The target is sporulation protein Cse60, from Bacillota: MKIKIFKDFIGDGFDIVNLENEINNFIKNKKVIDIKQSVIYDNEIGQGFITMTVLYENTKKIDNDYKLL
The starting antibody Fv, with heavy chain (HC) and light chain (LC) each numbered sequentially: VH: EVQLQQSGPELVKPGASVKMSCKASGYTFTDKITHWVKQKPGQGLEWIGYISARHDLIKYNEKFKGKATLTSDKSSSTAYMELSSLTSEDSAVYYCARGRVMDYWGQGTLVTVSA VL: DIVMTQSPATLSVTPGDRVSLSCRASQSVSNYLHWYRQKSHESPRLLIKYATTLESGIPSRFSGSGSGSDFTLSINSVEPEDVGVYYCQNSFLQPFTFGSGTKLEIK

The two are predicted to dock like this:
Amino acid sequence: MKIKIFKDFIGDGFDIVNLENEINNFIKNKKVIDIKQSVIYDNEIGQGFITMTVLYENTKKIDNDYKLL
Amino acid sequence: EVQLQQSGPELVKPGASVKMSCKASGYTFTDKITHWVKQKPGQGLEWIGYISARHDLIKYNEKFKGKATLTSDKSSSTAYMELSSLTSEDSAVYYCARGRVMDYWGQGTLVTVSA
Amino acid sequence: DIVMTQSPATLSVTPGDRVSLSCRASQSVSNYLHWYRQKSHESPRLLIKYATTLESGIPSRFSGSGSGSDFTLSINSVEPEDVGVYYCQNSFLQPFTFGSGTKLEIK
Repeated sequence: MKIKIFKDFIGDGFDIVNLENEINNFIKNKKVIDIKQSVIYDNEIGQGFITMTVLYENTKKIDNDYKLL
Repeated sequence: EVQLQQSGPELVKPGASVKMSCKASGYTFTDKITHWVKQKPGQGLEWIGYISARHDLIKYNEKFKGKATLTSDKSSSTAYMELSSLTSEDSAVYYCARGRVMDYWGQGTLVTVSA
Repeated sequence: DIVMTQSPATLSVTPGDRVSLSCRASQSVSNYLHWYRQKSHESPRLLIKYATTLESGIPSRFSGSGSGSDFTLSINSVEPEDVGVYYCQNSFLQPFTFGSGTKLEIK
């Protein structure tokens, strides 16, 4: 099991479509186990912040065939 | 108290790269984002991007993707910017500035690209 | 990109004059609009944040007004030290864009 963390500020300059596209592009060839979301307000920076954690496994592919040589 | 000390001027040839620094003091570096801003001689201000060392988050103005690379070192409270494949259009003063609103600015780093 | 349009490009005044500098955004930026002054050979300095909030240490002769897409920086009695270029800046959407500036000069 592996994880990939995606994160961005919310509000100023936040683009939900870009974050969605980044996640979707990453997971297109993975076995997704779970996705967890957290949102906090970062008082020191003064902005909301979102974290998306993707729990996944790699799919087996042609690369494993090279080990048989 | 709060200071952003930038590295000295650079005279470089076209096609080279340059890496400049912005050392923060008088505040906790990870509590503030650090912006980079370009100003060509006698011209206005252009936002390059920012880095948040707290969140390991880097954002670029699309215009500067592939030209600028932002990094930081938490242990030295220093932000860095590298400019690659330099041309005369890259000749400018480059500022770092801290905070969600740019309340403190470095003194600027002059980059001159000359054959 | 949000285009920030500043007018006038240059403003020549006499000390004691009341002046107003205009900044217009190509779309609403709410109150995410900040004003800076850059004196010759210096770094920019924050004057007004979030359209109307005076930055600490900035003289009270400076004020900001507006919201959405139309903003004004006012100086109610210009002093010789106020010469420089004034920039507005959007922080509503990336890229964070600056206006082209208004140069304030003394006659």

Every structure and every effect on binding discussed here is a reasonable guess computed by a structure-prediction model, and none of it is measured.

Start in CDR-H2, the second loop of the heavy chain, and trade an aromatic residue for an aliphatic one. Is HC Y50L an upgrade?

Result: Yes, a predicted upgrade. The starting design has no pose we can trust, so we cannot say what Y50 does. In the variant, L50 lightly brushes the target's F9. A smaller, purely greasy side chain may suit that phenylalanine better, but one faint contact is thin evidence. Y50L is carried forward and becomes the running best.

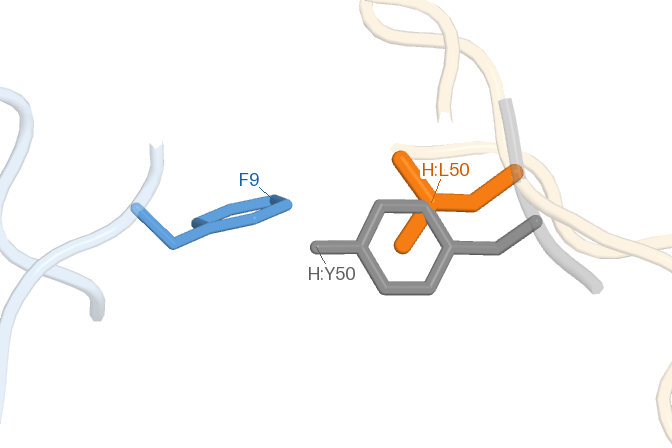
Close-up of HC Y50L near target F9, with the old side chain gray, the new one orange and the target's residue blue. These views use one predicted model apiece and draw its polar contacts as dashes; the description keeps to bonds found in a majority of the models.

Stay in CDR-H2 and move along to position 57, where a leucine becomes a phenylalanine. What is the expected affinity change for the HC L57F variant?

Result: A large decrease, by prediction. In the running best, L57 rests against the target's F9. With F57 the model no longer settles on a dependable pose, so there are no new contacts to read. Both side chains are hydrophobic, so greasiness alone is not the issue; the likelier problem is the extra bulk of the ring. The change is dropped.

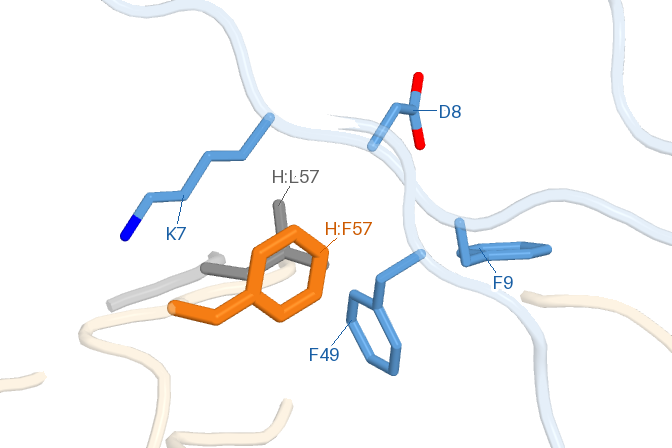
Close-up of HC L57F with target residues K7, D8, F9 and F49.

Now two neighbors in the same loop change together, a positive residue and a histidine both giving way to valine. Does HC R54V + H55V help or hurt?

Result: Hurts, and badly, according to the model. In the running best, R54 forms a salt bridge with the target's D42. H55 hydrogen-bonds to D42 as well, lies against F49, and uses its own backbone to bond with K7. The variant has no reliable pose. Valine can offer D42 neither a charge nor a side-chain hydrogen bond, which probably matters, though the pair cannot be split into separate blame. The running best is unchanged.

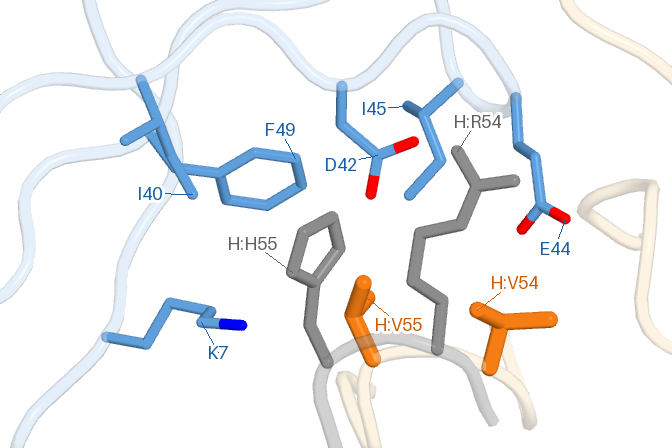
Close-up of HC R54V + H55V with target residues K7, D42, E44, I45 and F49.

Back to position 57, this time with a negative charge. How should the HC L57E variant be ranked against the running best in binding the target?

Result: Far below the reference, as predicted. L57 again starts out against F9, and E57 again leaves the model without a pose worth interpreting. Putting a charged group where a greasy one meets a phenylalanine is a plausible reason for the loss. L57 stays.

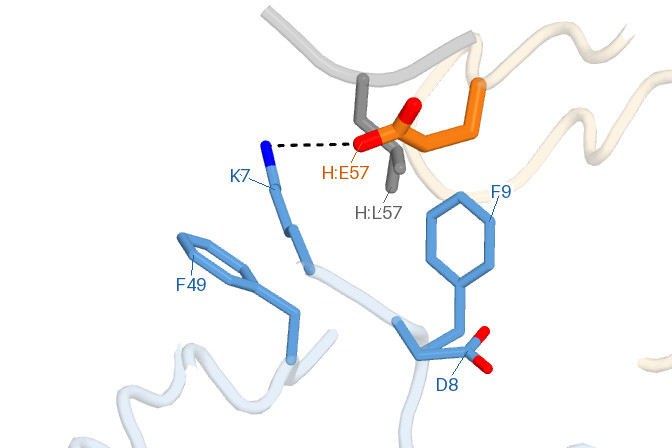
Close-up of HC L57E with target residues K7, D8, F9 and F49.

Next, one change on each chain: a lysine in CDR-H2 turns acidic, and a phenylalanine in CDR-L3, the third light-chain loop, turns into histidine. Quick sanity check on HC K59D + LC F96H: gain, loss, or wash?

Result: Loss, and a large one on the model's estimate. K59 forms a salt bridge with the target's D8, and F96 sits against its F14. The variant yields no trustworthy pose. An aspartate facing D8 would swap attraction for repulsion, which may contribute, but F96H changes at the same moment and neither can be singled out. Both changes are set aside.

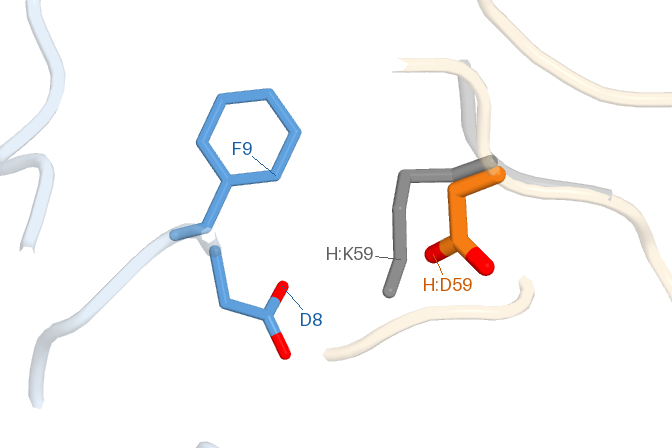
Close-up of HC K59D, laid onto the earlier design's pose, with target residues D8 and F9.

Still in CDR-L3, an aromatic residue becomes a small polar one. Is LC F92N an upgrade?

Result: No, more of a sidegrade in the prediction. F92 lies against the target's G13. N92 makes only glancing contact with G13, F14 and D15, yet the ranking hardly moves. Glycine has no side chain for an aromatic ring to grip, so perhaps little is lost when the ring goes. With no clear gain, the running best keeps F92.

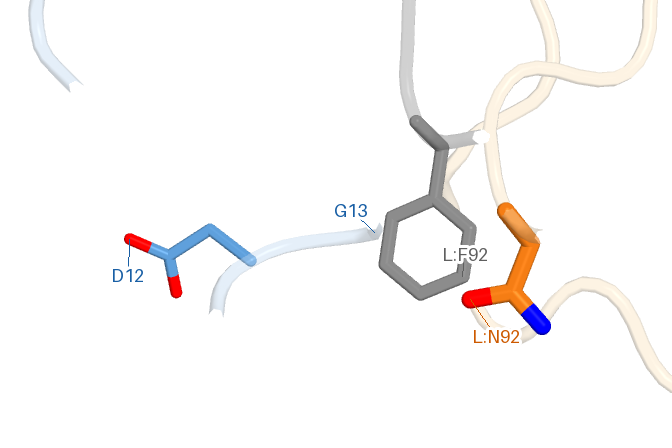
Close-up of LC F92N with target residues D12 and G13.

Two more loops, one change in each: a serine in CDR-H2 grows into a tyrosine, and a glutamine in CDR-L3 becomes a valine. What is the expected affinity change for the HC S52Y + LC Q94V variant?

Result: A decrease, plain rather than drastic, by the model's reckoning. S52 only skims the target's I45, while Q94 lies along F14. The variant has no firm pose, so its contacts cannot explain the drop. The larger tyrosine may crowd its surroundings, but that is a guess, and the valine could be equally at fault. Neither change is kept.

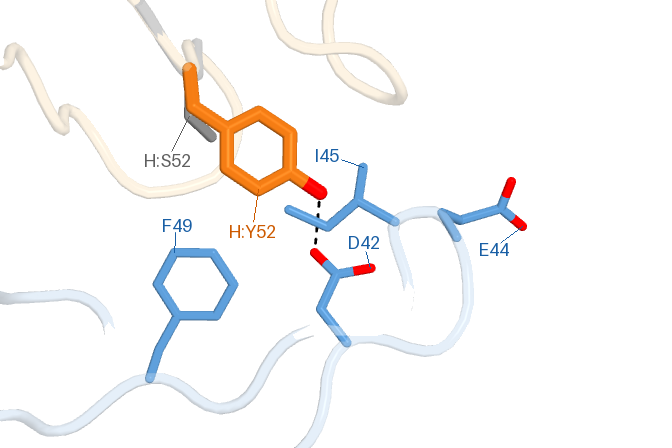
Close-up of HC S52Y with target residues D42, E44, I45 and F49.

Here is a pair within the heavy chain: an isoleucine in CDR-H1 becomes threonine, and the leucine at position 57 becomes arginine. Does HC I33T + L57R help or hurt?

Result: Hurts, with a large predicted loss. I33 nestles against the target's F9 and I45, and L57 covers F9 too. Both changes replace a greasy side chain with a more polar one, and the model cannot place the variant with any certainty. Weakened hydrophobic contact around F9 is a fair inference, though the shares of the two changes remain unknown. The running best stands.

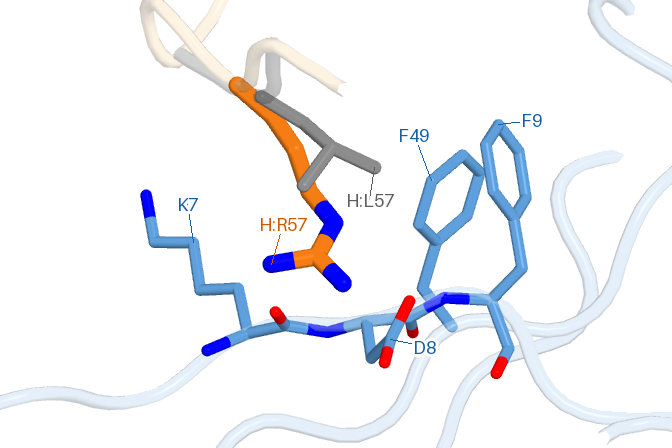
Close-up of HC L57R, laid onto the earlier design's pose, with target residues K7, D8, F9 and F49.

Over to the light chain, where two positions both become lysine, one in CDR-L1 and one in CDR-L3. How should the LC Y32K + Q94K variant be ranked against the running best in binding the target?

Result: Above the reference, by prediction. Y32 has no steady contact with the target, but K32 lies against D12 and forms a salt bridge with it. Q94 gives up its place on F14, and K94 instead forms a salt bridge with D8 and bonds through its side chain to the backbone of G13. Nearby, F92 gains a backbone-to-backbone hydrogen bond with G13, and F96 now touches G13 as well. Positive charges meeting an acidic patch is the natural reading, with credit shared between the two. Both lysines join Y50L in the new running best.

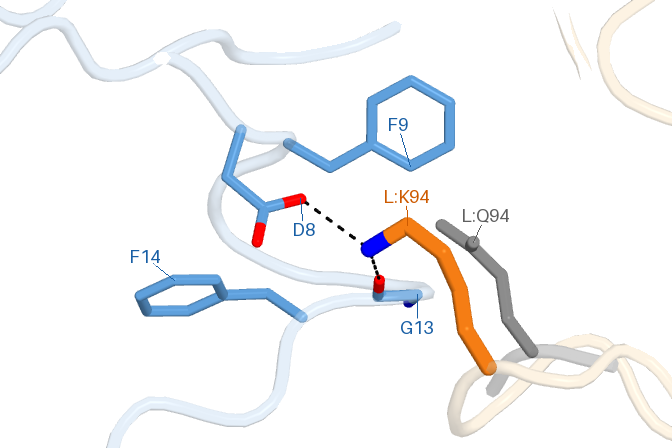
Close-up of LC Q94K with target residues D8, F9, G13 and F14.

With those lysines in place, HC S52 shrinks to glycine while LC F96 becomes histidine. Quick sanity check on HC S52G + LC F96H: gain, loss, or wash?

Result: Loss, a large one in the model's view. S52 has only a faint touch on I45, whereas F96 sits against the target's F9 and G13. The variant's pose is too uncertain to interpret. Histidine is more polar than phenylalanine and so perhaps a poorer partner for F9, but S52G is not cleared either. The running best is unchanged.

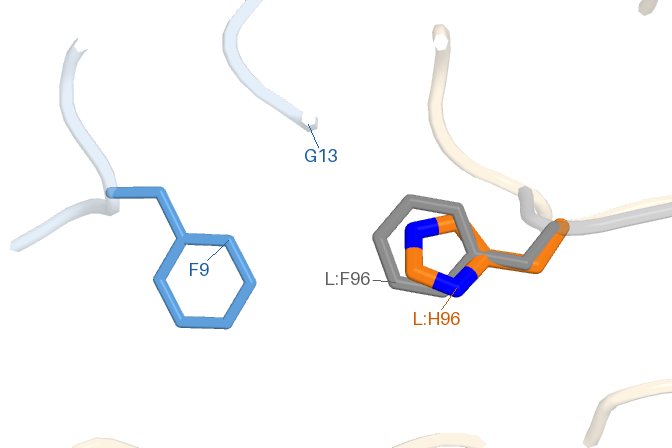
Close-up of LC F96H, laid onto the earlier design's pose, with target residues F9 and G13.

Return to position 55 in CDR-H2, now with an aromatic replacement for the histidine. Is HC H55Y an upgrade?

Result: No, a sidegrade as far as the model can tell. Y55 keeps the backbone hydrogen bond to K7, the hydrogen bond to D42 and the contact with D42 and F49, and it also spreads onto F9 and I45. D31 gains a backbone-to-backbone hydrogen bond with I45. Against that, L50 lets go of F9 and L57 lets go of F49, so gains and losses may simply cancel. H55 stays.

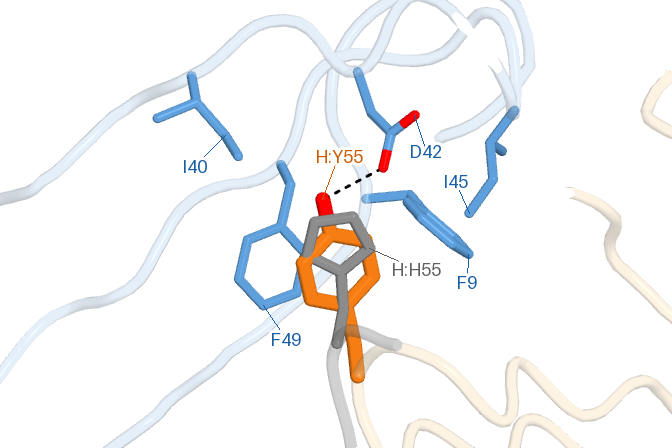
Close-up of HC H55Y with target residues F9, D42, I45 and F49.

Now HC K59D gets a trial of its own, without a light-chain partner. What is the expected affinity change for the HC K59D variant?

Result: A decrease, a plain one, by prediction. K59 forms a salt bridge with D8, lies against it, and bonds through its side chain to the backbone of K7. D59 instead brings a negative charge close to D8, while touching F9 and F14. I33 also loses its contact with F9, and LC K32 no longer lies against D12. Repulsion between two acids is the simplest explanation. The running best keeps K59.

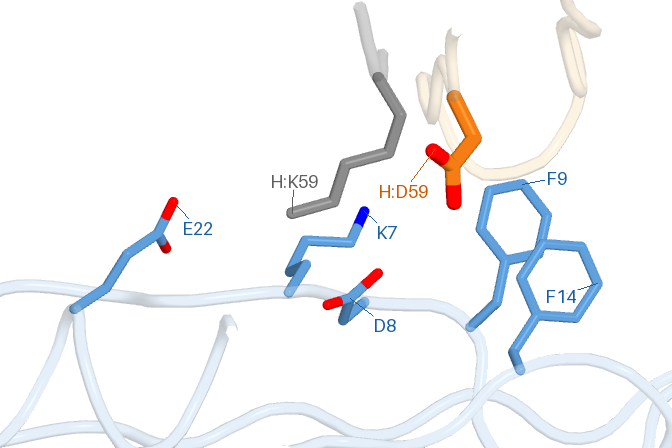
Close-up of HC K59D with target residues K7, D8, F9 and F14.

What if position 59 takes a histidine, and the aspartate at position 31 in CDR-H1 becomes valine? Does HC D31V + K59H help or hurt?

Result: Hurts, moderately, in the prediction. D31 sits against the target's E44 with like charges close together; V31 keeps the contact and removes the clash of charge. H59 holds a hydrogen bond to D8 and reaches F14, but the salt bridge and the bond to K7's backbone are gone. H55 picks up F9 as L50 loses it. Losing lysine's full charge beside D8 may outweigh the rest, though the pair is not separated. Neither change is carried on.

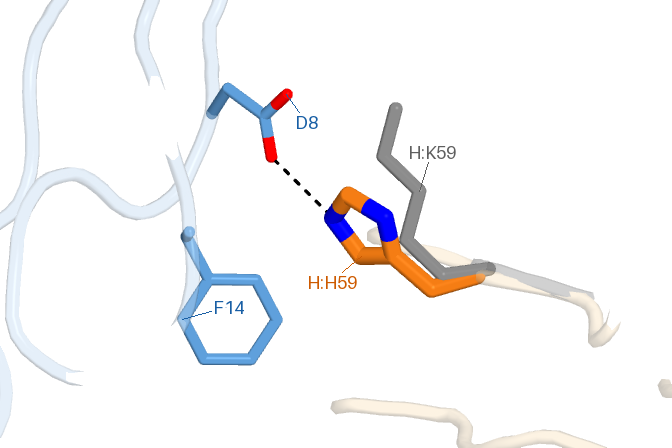
Close-up of HC K59H, with the old binder laid onto the new pose, and target residues D8 and F14.

Two aromatic replacements come next: a lysine in CDR-H1 becomes tyrosine, and the phenylalanine at LC 96 becomes tryptophan. How should the HC K32Y + LC F96W variant be ranked against the running best in binding the target?

Result: Far below the reference, the model suggests. K32 merely grazes E44 and I45, while F96 sits against F9 and G13. No dependable pose emerges. Tryptophan's larger ring system might not fit where phenylalanine does, but this variant alone cannot say which change is responsible. Both are dropped.

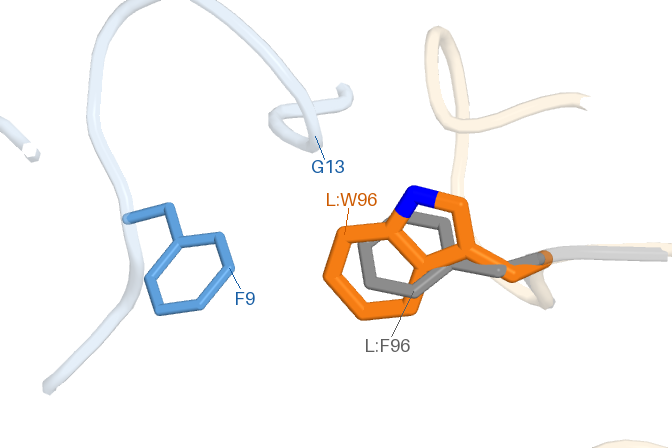
Close-up of LC F96W, laid onto the earlier design's pose, with target residues F9 and G13.

Take position 31 alone, then, and replace the acid with a neutral, polar threonine. Quick sanity check on HC D31T: gain, loss, or wash?

Result: Loss, a plain one, by prediction. T31 still sits against E44, and the like-charge pairing is gone, which ought to help. R54 even gains contact with I45. But L50 drops F9 and L57 drops F49, so fading hydrophobic contact elsewhere may be the cost. Why a change at position 31 should cause that, the contacts do not show. D31 stays.

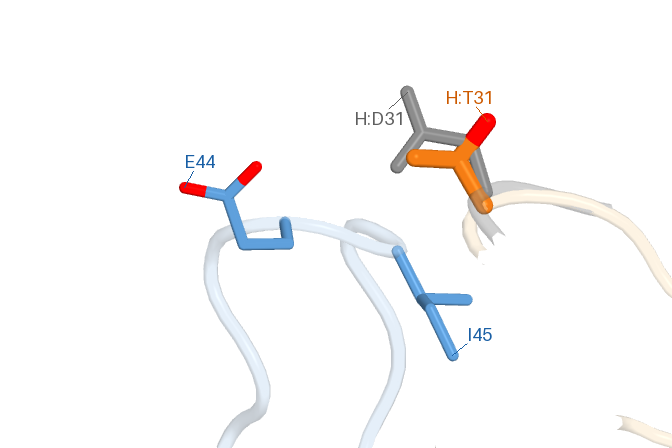
Close-up of HC D31T, with the old binder laid onto the new pose, and target residues E44 and I45.

And HC K32Y without its light-chain partner: is it an upgrade?

Result: Yes, a large predicted upgrade. The contacts at the position itself do not explain it, since K32 grazes E44 and I45 and Y32 grazes only I45. Elsewhere, H55 reaches F9, D56 adds a backbone hydrogen bond to K7, and LC K32 bonds through its side chain to the backbone of G11. L50 loses F9, L57 loses F49, and K59 loses its salt bridge with D8. The comparison also teaches something: adding LC F96W to this same change turns a large gain into a large loss, so W96 is costly here. K32Y is kept, alongside Y50L and the two light-chain lysines, as the new running best.

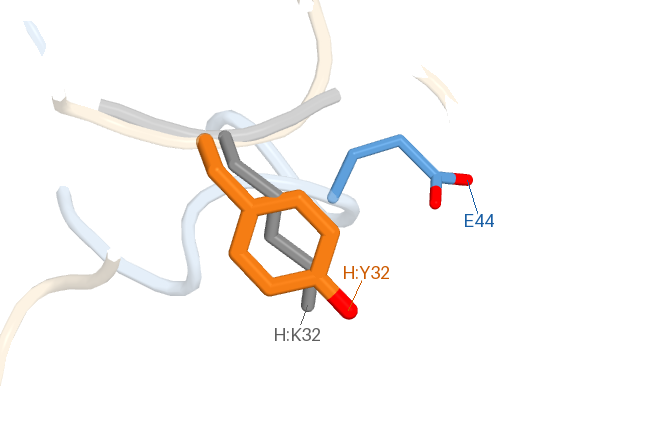
Close-up of HC K32Y near target E44.

On this new background, HC K59 becomes tyrosine and a serine in CDR-L3 becomes histidine. What is the expected affinity change for the HC K59Y + LC S91H variant?

Result: A large decrease, as modelled. H91 keeps what S91 has, namely contact with D12 and a backbone-to-backbone hydrogen bond with G13. K59, however, gives up its side-chain bond to K7's backbone and its contact with D8, and Y59 merely grazes N18. LC F96 also loses D12. The contacts point toward the lost lysine, but the pair is never split. The running best holds.

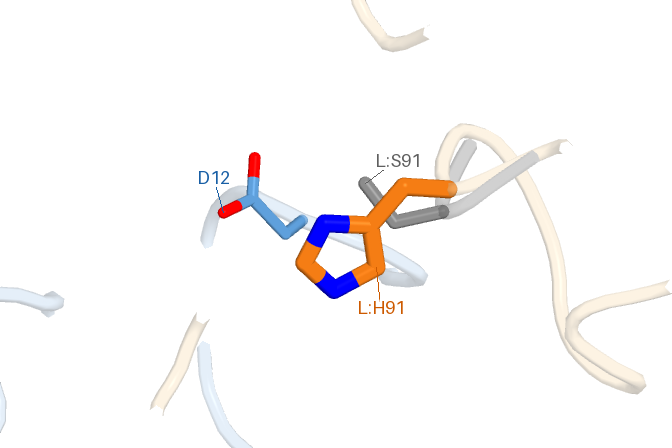
Close-up of LC S91H near target D12.

One more pair in the heavy chain: isoleucine to leucine at 33, and leucine to glycine at 57. Does HC I33L + L57G help or hurt?

Result: Hurts, with a large predicted drop. I33 lies against F9 and I45, and L57 covers K7, D8 and F9. The variant has no pose firm enough to read. Glycine has no side chain to cover anything, a likely part of the loss, while the share due to I33L is unknown. Both changes are rejected.

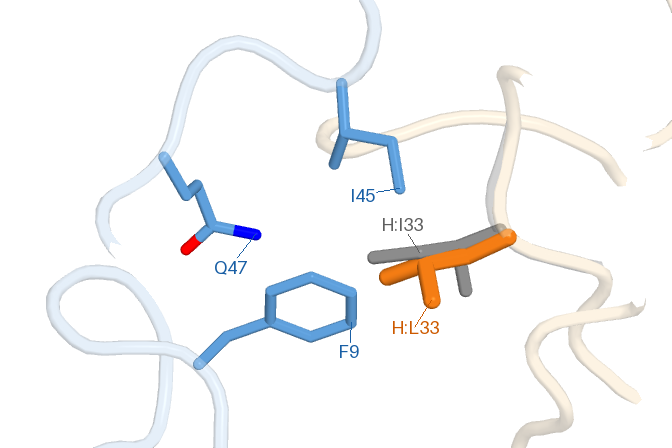
Close-up of HC I33L, laid onto the earlier design's pose, with target residues F9, I45 and Q47.

The overall best is therefore the running best with HC K32Y + Y50L and LC Y32K + Q94K, predicted to rank far above the starting design and now with a confident modelled pose: VH: EVQLQQSGPELVKPGASVKMSCKASGYTFTDYITHWVKQKPGQGLEWIGLISARHDLIKYNEKFKGKATLTSDKSSSTAYMELSSLTSEDSAVYYCARGRVMDYWGQGTLVTVSA VL: DIVMTQSPATLSVTPGDRVSLSCRASQSVSNKLHWYRQKSHESPRLLIKYATTLESGIPSRFSGSGSGSDFTLSINSVEPEDVGVYYCQNSFLKPFTFGSGTKLEIK

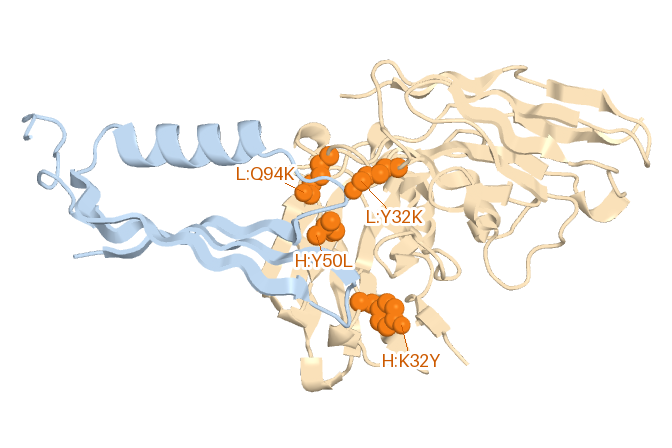
The whole final complex, with the target pale blue, the binder pale orange and the side chains that differ from the start shown as orange spheres.

So what does this target want from a binder? The predictions favor a greasy center around F9, flanked by charges that answer the target's acids. HC 57 asks for leucine: phenylalanine and glutamate each fail there alone, and arginine and glycine fail in pairs. HC 33 seems to want isoleucine, against F9 and I45, though it is only ever tested alongside changes at 57. LC 96 favors phenylalanine; tryptophan is costly, and histidine appears only in losing pairs.

For charge, keep lysine at HC 59, near D8. Aspartate is worse there on its own, and histidine and tyrosine sit in losing pairs. Lysines at LC 32 and 94 answer D12 and D8, a gain that belongs to the two together. HC R54 pairs with D42, and HC R100, in CDR-H3 and never varied, pairs with D12. HC 55 accepts histidine or tyrosine about equally, both able to hydrogen-bond to D42, while valine there fails in company with R54V.

Some preferences come without a clear reason. Tyrosine at HC 32 is strongly favored, and aspartate at HC 31 beats threonine despite sitting near E44. Leucine at HC 50 is favored over tyrosine, though its contact with F9 comes and goes. LC 92 looks tolerant, at least before the lysines arrive. What the predictions advise against is an acid facing D8, a polar, charged or oversized side chain in the greasy center, and the loss of the positive charges that meet the target's acids.